# Designing a nanobody against a Clostridium Immunity protein 30 domain-containing protein

Target, the Immunity protein 30 domain-containing protein from Clostridium: MSFVEQIEVNRLAVLCGIFSKEELIKFLDKIIANLDEPPYEIIEASLVFNSNMQDALHILRDYFYRRNGDDLNIHKELLHIISDKYQANEININDSIYYLDNLMKEANLDNEITSIINYLSDGLYLAEQKIYGDLETIEDEFIKFILKY

Starting nanobody, numbered sequentially along its chain: QVQLVESGGGLVQPGGSLRLSCAASGFKYVPFQMAWFRQAPGKEREGVSWLRVNSGSTTYVDSVKDRFTISRHNANNTVYLQMNMLKPEDTAIYYCAAATEITKDKGASGFDYWGQGTQVTVSS

Predicted structure:
């Protein structure tokens, strides 16, 4: 995965809530430290991050799209990050679905993936409210989905 | 390599308590489910308690309900079985088990990793 693609993964991960502000700052600092001539946009985003995170994220988005980045690998990597954290028990099913819902809002995911996420989100809500289904069943369905990634 | 190591078994009088521990190591990811099974002399191995690791959901066989509690600590190293109000019929070898694949089977065949067992003896 190119560093341009890694920037977009980290940007979306912060927007979804998967990564913290501090994690993105560390990532940008690592890029700057490891390149002989870091891109101006990366330096600028790093400099304004603490005073205006939204401006920093906008700069990173524009940088990615000016370079015609490929979204397919980005979306798969974000799904993999959520899968890995869930299987490592770092996040629970509620956190996972919350991040997936946010990812749908911030990225144009494949229609089949969006349909499954909506099904799982609705199913979890209904089971938690004791309206329909049960938590064990919806957790099994979630696991079947997330193991693909 | 994956290992499950039980401890905490022993001899106890009826009405007493014991706490069994299962130290788990070598898993790439936490198992989806952990369970305690037991095998009394002359009987088949039976499930006692089940824990879905991520959700924390627990299930118990009727004979131990309200007396036994399965739990897991945040460090992800150890699963426990707190056994209260012990009866002579609870005498058995207790086994820790882990499932790394999703299955509806709560019996022994649904679990792919096993400890060596720890003896619990309840004697008047």
């Amino acid at each position: 995965m190119s560093f341009v693609e890694q920037i977009e993964v980290n940007r979306l991960a912060v927007l979804c809530g998967i990564f913290s502000k501090e994690e993105l700052i560390k990532f940008l600092d690592k890029i700057i430290a490891n390149l002989d001539e870091p891109p101006y946009e990366i330096i600028e985003a790093s400099l304004v991050f603490n005073s205006n995170m939204q401006d920093a994220l906008h700069i990173l988005r524009d940088y990615f799209y000016r370079r015609n980045g490929d979204d397919l690998n980005i979306h798969k990597e974000l799904l993999h990050i959520i899968s890995d954290k869930y299987q490592a028990n770092e996040i629970n099913i509620n956190d996972s679905i919350y991040y997936l819902d946010n990812l749908m809002k911030e990225a144009n995911l494949d229609n089949e993936i969006t349909s499954i996420i909506n099904y799982l989100s609705d199913g979890l809500y209904l089971a938690e409210q004791k309206i329909y289904g049960d938590l064990e069943t919806i957790e099994d369905e979630f696991i079947k989905f997330i193991l693909k990634y | 390599q994956v290992q499950l190591v039980e401890s905490g078994g022993g001899l106890v009088q009826p009405g007493g308590s014991l706490r069994l521990s299962c130290a788990a190591s070598g898993f790439k990811y936490v198992p989806f489910q952990m369970a305690w099974f037991r095998q009394a002399p002359g009987k088949e191995r039976e499930g006692v308690s089940w824990l879905r690791v991520n959700s924390g959901s627990t299930t118990y066989v009727d004979s131990v309900k309200d007396r036994f509690t399965i739990s897991r600590h945040n460090a992800n190293n150890t699963v426990y079985l707190q056994m209260n109000m012990l009866k002579p019929e609870d005498t058995a070898i207790y086994y820790c088990a882990a499932a790394t694949e999703i299955t509806k089977d709560k019996g022994a065949s649904g679990f792919d990793y096993w400890g060596q067992g720890t003896q619990v003896t309840v004697s008047s």

All structures and effects here are computed, not measured, so real binding may differ.

## CDR2 and the target's acidic patch

Design 1. Is p.Arg52Thr + p.Asn54Leu a predicted downgrade from the starting nanobody, our first baseline?

Result: Yes, a large one, with no reliable binding arrangement. In the baseline, the binder's Arg52 forms salt bridges with target Glu136, Glu139 and Asp140. Its Asn54 rests against target Tyr86 and Asn92 and hydrogen-bonds to Asn89 and the backbone of Ile91 and Ile93. Threonine is short and uncharged, and leucine's side chain cannot hydrogen-bond, so either change could be responsible.

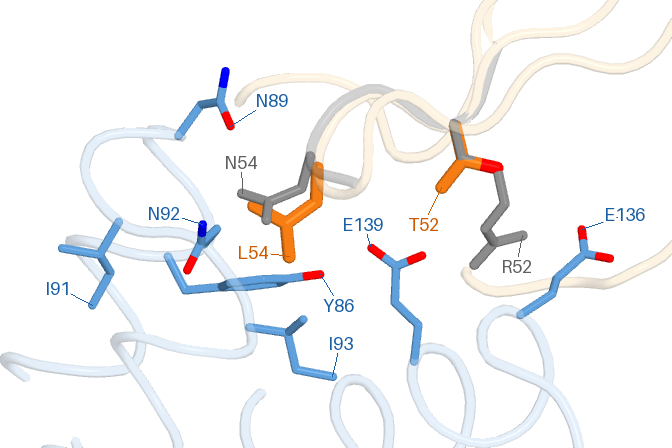
p.Arg52Thr + p.Asn54Leu laid onto the baseline pose near target Tyr86, Asn89, Glu136 and Glu139, with old side chains gray, new ones orange and target residues blue. Only one of the repeated predictions is pictured each time, with dashes for its possible hydrogen bonds; only those that persist from model to model count as bonds in the text.

## CDR1 and CDR3 on the target's helices

Design 2. Is p.Phe32Leu + p.Ile102Leu expected to bind more poorly than the baseline?

Result: No, it is a better predicted binder and becomes the baseline. In CDR1, Leu32 keeps phenylalanine's contact with target Ile143 but gives up Leu147. In CDR3, Leu102 lies against target Asp140 and Ile143, as isoleucine does, and also reaches Lys144. Leucine's different branching may fit this helix better, though the two changes cannot be credited separately.

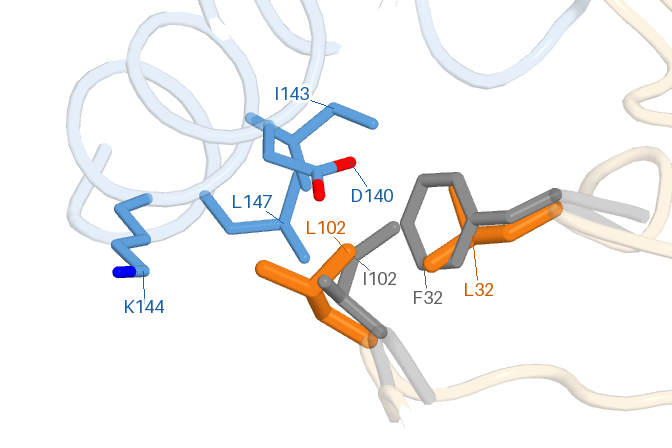
p.Phe32Leu + p.Ile102Leu with target Asp140, Ile143, Lys144 and Leu147.

Design 3. Could p.Arg52Leu + p.Leu102Phe give a tighter modelled hold on the target?

Result: No, a far looser one, and the model cannot place the binder with confidence. Leucine at binder position 52 offers a hydrocarbon to three target carboxylates that favor a positive partner. Phenylalanine at 102 puts a rigid ring where leucine meets the helix. Both are plausible costs.

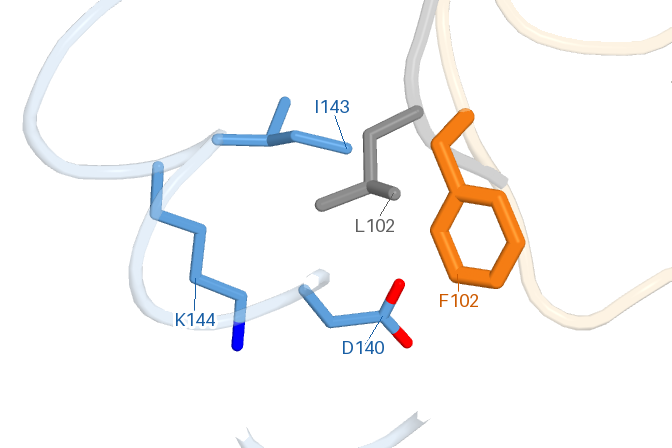
p.Leu102Phe laid onto the baseline pose beside target Asp140, Ile143 and Lys144.

Design 4. Does p.Tyr29Lys + p.Leu102Met leave the predicted affinity intact?

Result: No, it drops sharply, and no dependable pose emerges. The binder's Tyr29, in CDR1, hydrogen-bonds to target Asp84 and lies across Asp84, Gln87 and Ala88. Lysine could in principle pair with the aspartate but lacks the flat ring. Methionine keeps binder position 102 hydrophobic while making it more flexible, and its share of the loss is unknown.

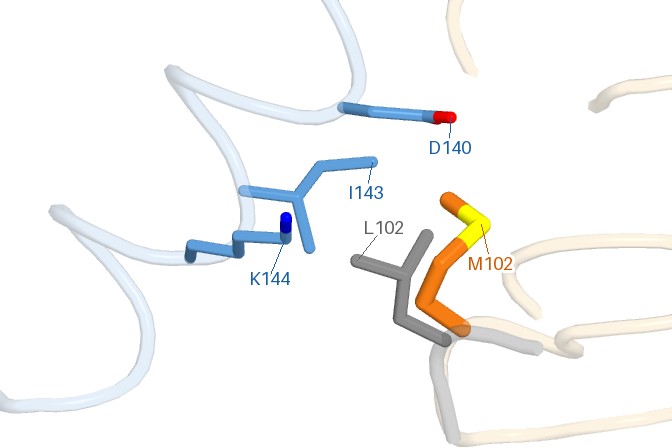
p.Leu102Met laid onto the baseline pose beside target Asp140, Ile143 and Lys144.

Design 5. How does p.Tyr29Ile stack up against the baseline on predicted binding?

Result: Far behind, with no convincing placement. This single change shows that the binder's Tyr29 matters in its own right. Isoleucine has neither a hydroxyl for target Asp84 nor a ring to cover Gln87 and Ala88, so hydrophobicity alone seems insufficient.

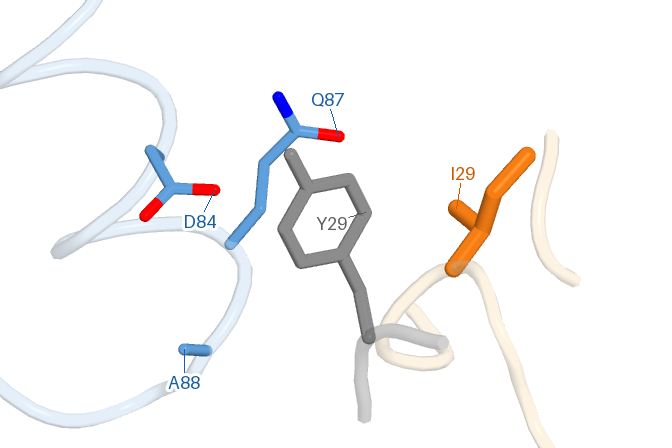
p.Tyr29Ile laid onto the baseline pose beside target Asp84, Gln87 and Ala88.

Design 6. Should p.Leu102Tyr be considered a predicted downgrade?

Result: Yes, a large one, leaving the binder's position uncertain. Its Leu102 sits against target Ile143, between the charged Asp140 and Lys144. Tyrosine is longer and ends in a polar hydroxyl, and that combination may be hard to accommodate there.

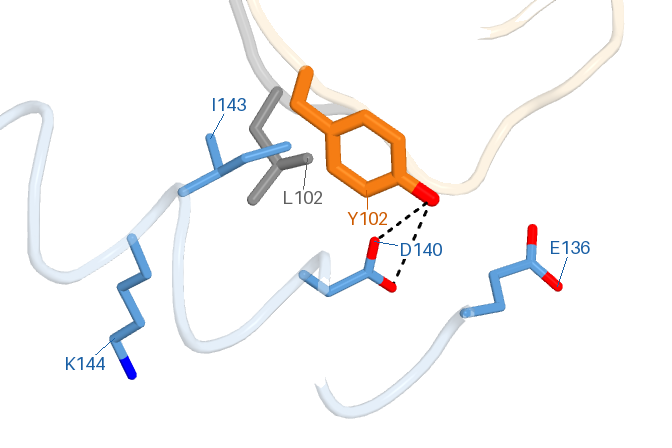
p.Leu102Tyr with target Glu136, Asp140, Ile143 and Lys144.

## CDR2 and the neighboring loops

Design 7. Is p.Arg52Lys + p.Asn54Thr a poorer binder in the prediction?

Result: Yes, much poorer, and the complex is no longer confidently modelled. Lysine preserves the charge at binder position 52, but its single amino group cannot spread hydrogen bonds across several carboxylates as arginine's guanidinium can. Threonine at 54 is polar but may be too short to reach target Asn89 and the Ile91 backbone. Keeping charge and polarity is not enough in this pair.

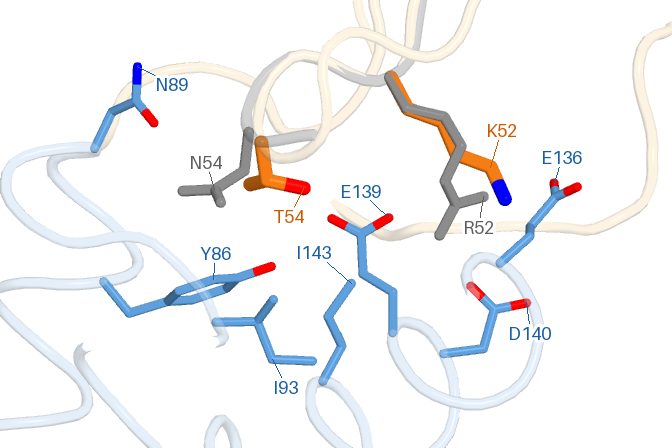
p.Arg52Lys + p.Asn54Thr laid onto the baseline pose near target Tyr86, Asn89, Glu136, Glu139 and Asp140.

Design 8. Could p.Gln33Arg + p.Thr103Ser tighten the predicted hold?

Result: Yes, the modelled hold is tighter, and both changes join the baseline. Neither binder position, 33 in CDR1 or 103 in CDR3, touches the target consistently before or after. Elsewhere, the binder's Ser57 gains a hydrogen bond to target Glu136. A shift in the loops or added positive charge facing an acidic target might help, but no direct contact explains the gain.

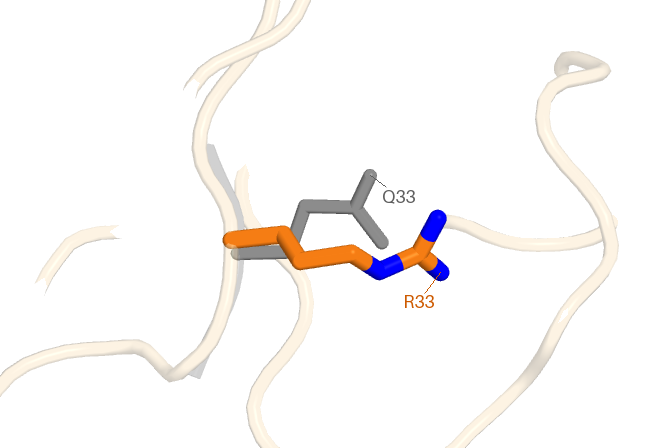
p.Gln33Arg, with no target residue close enough to be drawn.

Design 9. Is affinity expected to stay intact with p.Arg52Gln + p.Asn54Gln?

Result: No, predicted affinity falls steeply, with no trustworthy pose. Glutamine at binder position 52 can hydrogen-bond but cannot form salt bridges with target Glu136, Glu139 and Asp140. At 54 it keeps asparagine's amide but adds a carbon, which could misalign the bonds to target Asn89 and Ile91. The two effects cannot be separated.

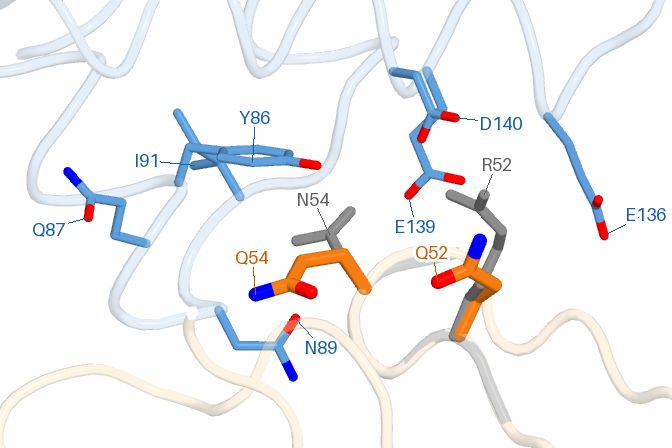
p.Arg52Gln + p.Asn54Gln laid onto the baseline pose near target Asn89, Ile91, Glu136, Glu139 and Asp140.

## CDR1 and CDR2 around target Asp84, Tyr86 and Ile143

Design 10. How does p.Leu32Asp compare with the baseline on modelled binding?

Result: It falls far behind, and the binder finds no secure placement. Its Leu32 makes a nonpolar contact with target Ile143. Aspartate puts a charge against that hydrocarbon, on a helix already rich in acidic residues. It probably both loses the packing and resists being shielded from water.

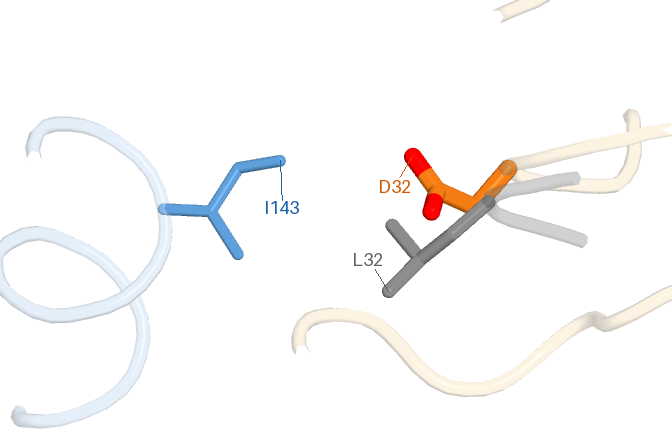
p.Leu32Asp beside target Ile143.

Design 11. Does the model treat p.Tyr29Phe + p.Arg52Lys as a downgrade?

Result: Yes, a severe predicted downgrade, without a reliable pose. Phenylalanine keeps the ring at binder position 29 but lacks the hydroxyl that bonds to target Asp84. Lysine again replaces the guanidinium facing the target's acidic patch. Both changes are conservative, yet at least one of those chemical details appears to matter greatly.

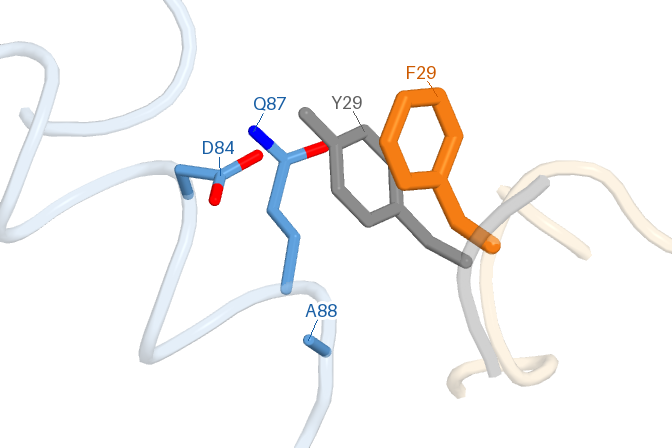
p.Tyr29Phe laid onto the baseline pose beside target Asp84, Gln87 and Ala88.

Design 12. Is p.Asn54His predicted to be a poorer binder than the baseline?

Result: No, a better predicted binder, and His54 is carried forward. Asparagine at this binder position touches target Tyr86 and Asn92 and hydrogen-bonds to Asn89 and the Ile91 backbone. Histidine instead bonds to the backbone of Tyr86 and nestles against Tyr86 and Asn89. Its ring combines a flat packing surface with hydrogen-bonding nitrogens, which apparently outweighs the bonds given up.

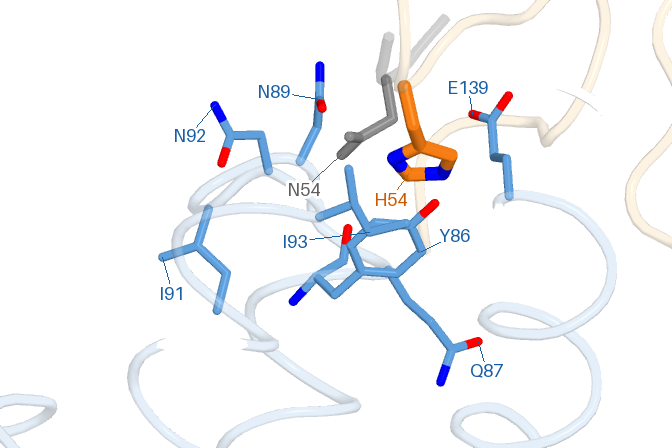
p.Asn54His with target Tyr86, Asn89, Ile91 and Asn92.

Design 13. Might p.Tyr29Arg + p.Arg52Tyr give a tighter computed hold?

Result: No, a far looser one, in a different pose. The binder's Arg29 makes no lasting contact, where tyrosine engages target Asp84, Gln87 and Ala88. Its Tyr52 lies against target Asn118 and Asp122, in place of arginine's contact with Glu136 and salt bridges to Glu139 and Asp140. The new contacts appear to be a poor substitute for the original site.

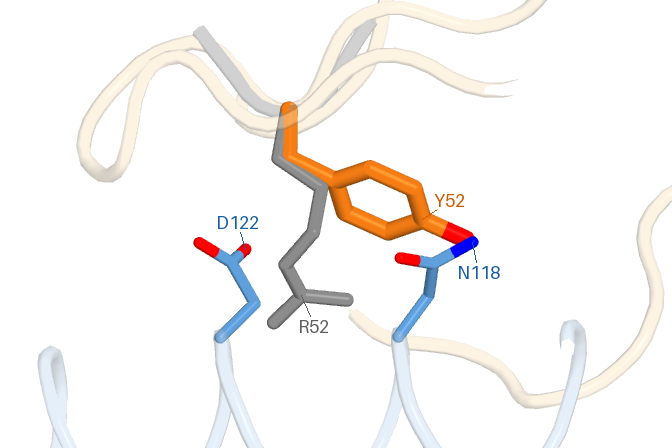
p.Arg52Tyr with target Asn118 and Asp122, the baseline binder laid onto the variant's pose.

Design 14. Does predicted affinity remain intact with p.Tyr29Arg + p.His54Glu?

Result: No, it drops heavily, and the model settles on no clear complex. Arginine again displaces the binder's Tyr29. Glutamate at 54 removes the ring lying on target Tyr86 and Asn89 and may bring a negative charge near target Glu139. Losing the tyrosine could account for the drop alone, so glutamate's effect remains uncertain.

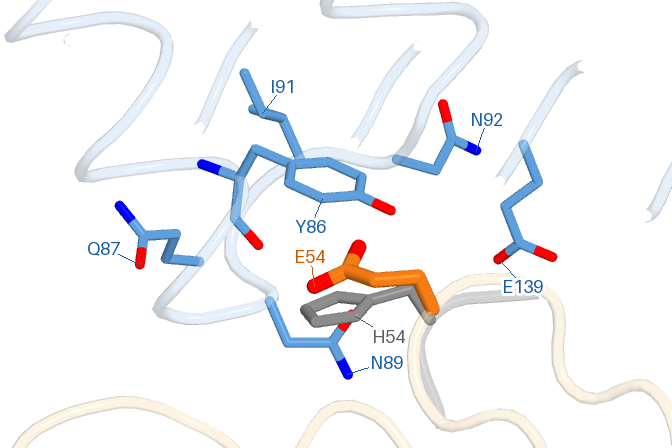
p.His54Glu laid onto the baseline pose near target Tyr86, Asn89 and Glu139.

## The target's Ile143 helix and its Asp84 to Asn89 stretch

Design 15. Where does p.Leu32Phe + p.Leu102Phe stand against the baseline on expected binding?

Result: Behind it, though still at the same site. The binder's Phe32 touches target Ile143 and regains Leu147, while Phe102 meets the same residues as leucine. However, binder Lys104 comes close to the like-charged target Lys144. Binder Val30 also loses its packing on target Ala88, and Ser57 its bond to Glu136. The two rings may nudge the binder enough to spoil contacts elsewhere.

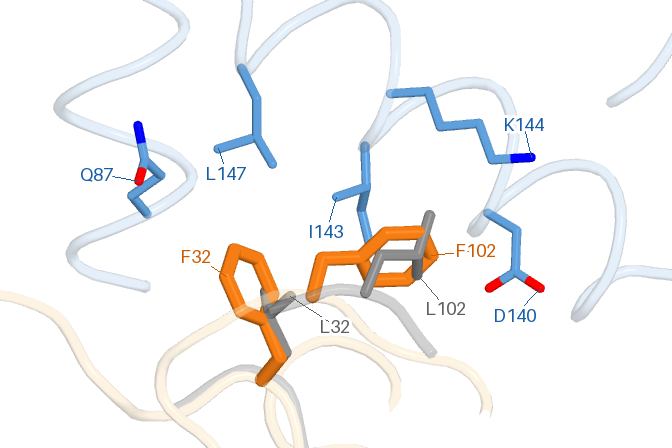
p.Leu32Phe + p.Leu102Phe with target Asp140, Ile143, Lys144 and Leu147.

Design 16. Should p.Tyr29Asn + p.Leu102Ala count as a predicted downgrade?

Result: Yes, a large one, with no credible pose. Asparagine at binder position 29 is polar but probably too short to replace tyrosine on target Asp84, Gln87 and Ala88. Alanine at 102 removes most of the side chain that covers target Ile143. Either loss could be decisive.

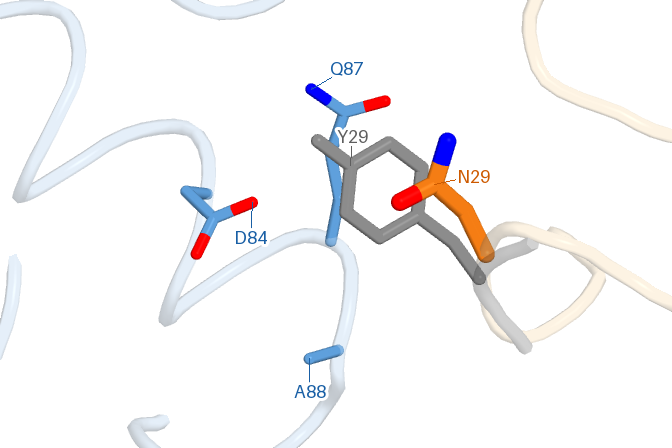
p.Tyr29Asn laid onto the baseline pose beside target Asp84, Gln87 and Ala88.

Design 17. Is p.Val53His a poorer binder according to the model?

Result: Yes, predicted binding is poorer. Valine and histidine at this CDR2 position both only graze target Asn89, so the local contact explains little. The binder's Val30 loses target Ala88, and Ser57 loses its hydrogen bond to target Glu136. The larger ring may disturb how the loops sit.

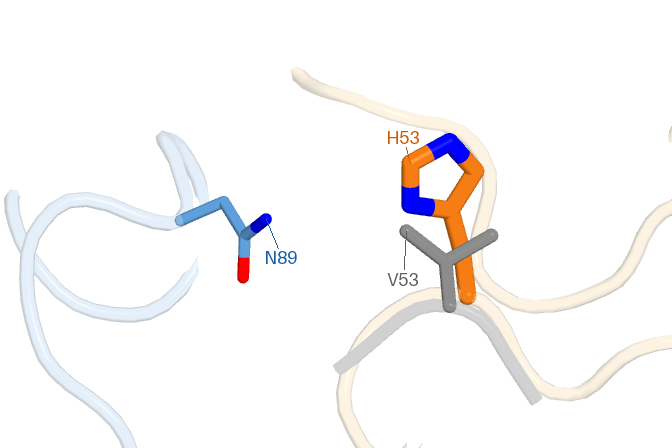
p.Val53His beside target Asn89.

## What this target wants from a binder

The best overall is design 12, which carries p.Phe32Leu + p.Gln33Arg + p.Asn54His + p.Ile102Leu + p.Thr103Ser. It is predicted to bind far better than the start, with a confidently modelled interface.

Its sequence: QVQLVESGGGLVQPGGSLRLSCAASGFKYVPLRMAWFRQAPGKEREGVSWLRVHSGSTTYVDSVKDRFTISRHNANNTVYLQMNMLKPEDTAIYYCAAATELSKDKGASGFDYWGQGTQVTVSS

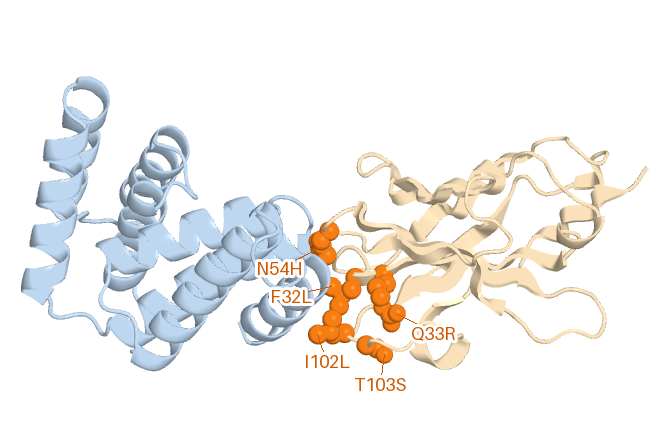
The final complex, with the target pale blue, the binder pale orange and side chains that differ from the start as orange spheres.

Around target Asp84 to Asn89, the predictions favor side chains that both pack and hydrogen-bond: tyrosine at binder position 29 and histidine at 54. Binder Val30 supports them with a backbone-to-backbone bond to target Gln87 and packing on Ala88 and Asn89, while framework Asn74 bonds to Asn89.

At the acidic patch, they favor arginine at binder position 52, lying against target Glu136 and pairing with Glu139 and Asp140. Binder Ser55, Ser57 and Lys104 add polar contacts to target Glu139, Glu136 and Asp140, respectively. Every design replacing Arg52 fares far worse, although each also carries another change.

Over target Ile143, they favor medium-sized aliphatic side chains, with leucine at binder positions 32 and 102 the best pairing tried. Binder Arg33 and Ser103 help as a pair without steady contact.

The predictions argue against replacing the binder's Tyr29 or Arg52, and against a negative charge at 32, aromatic rings at 102 or histidine at 53.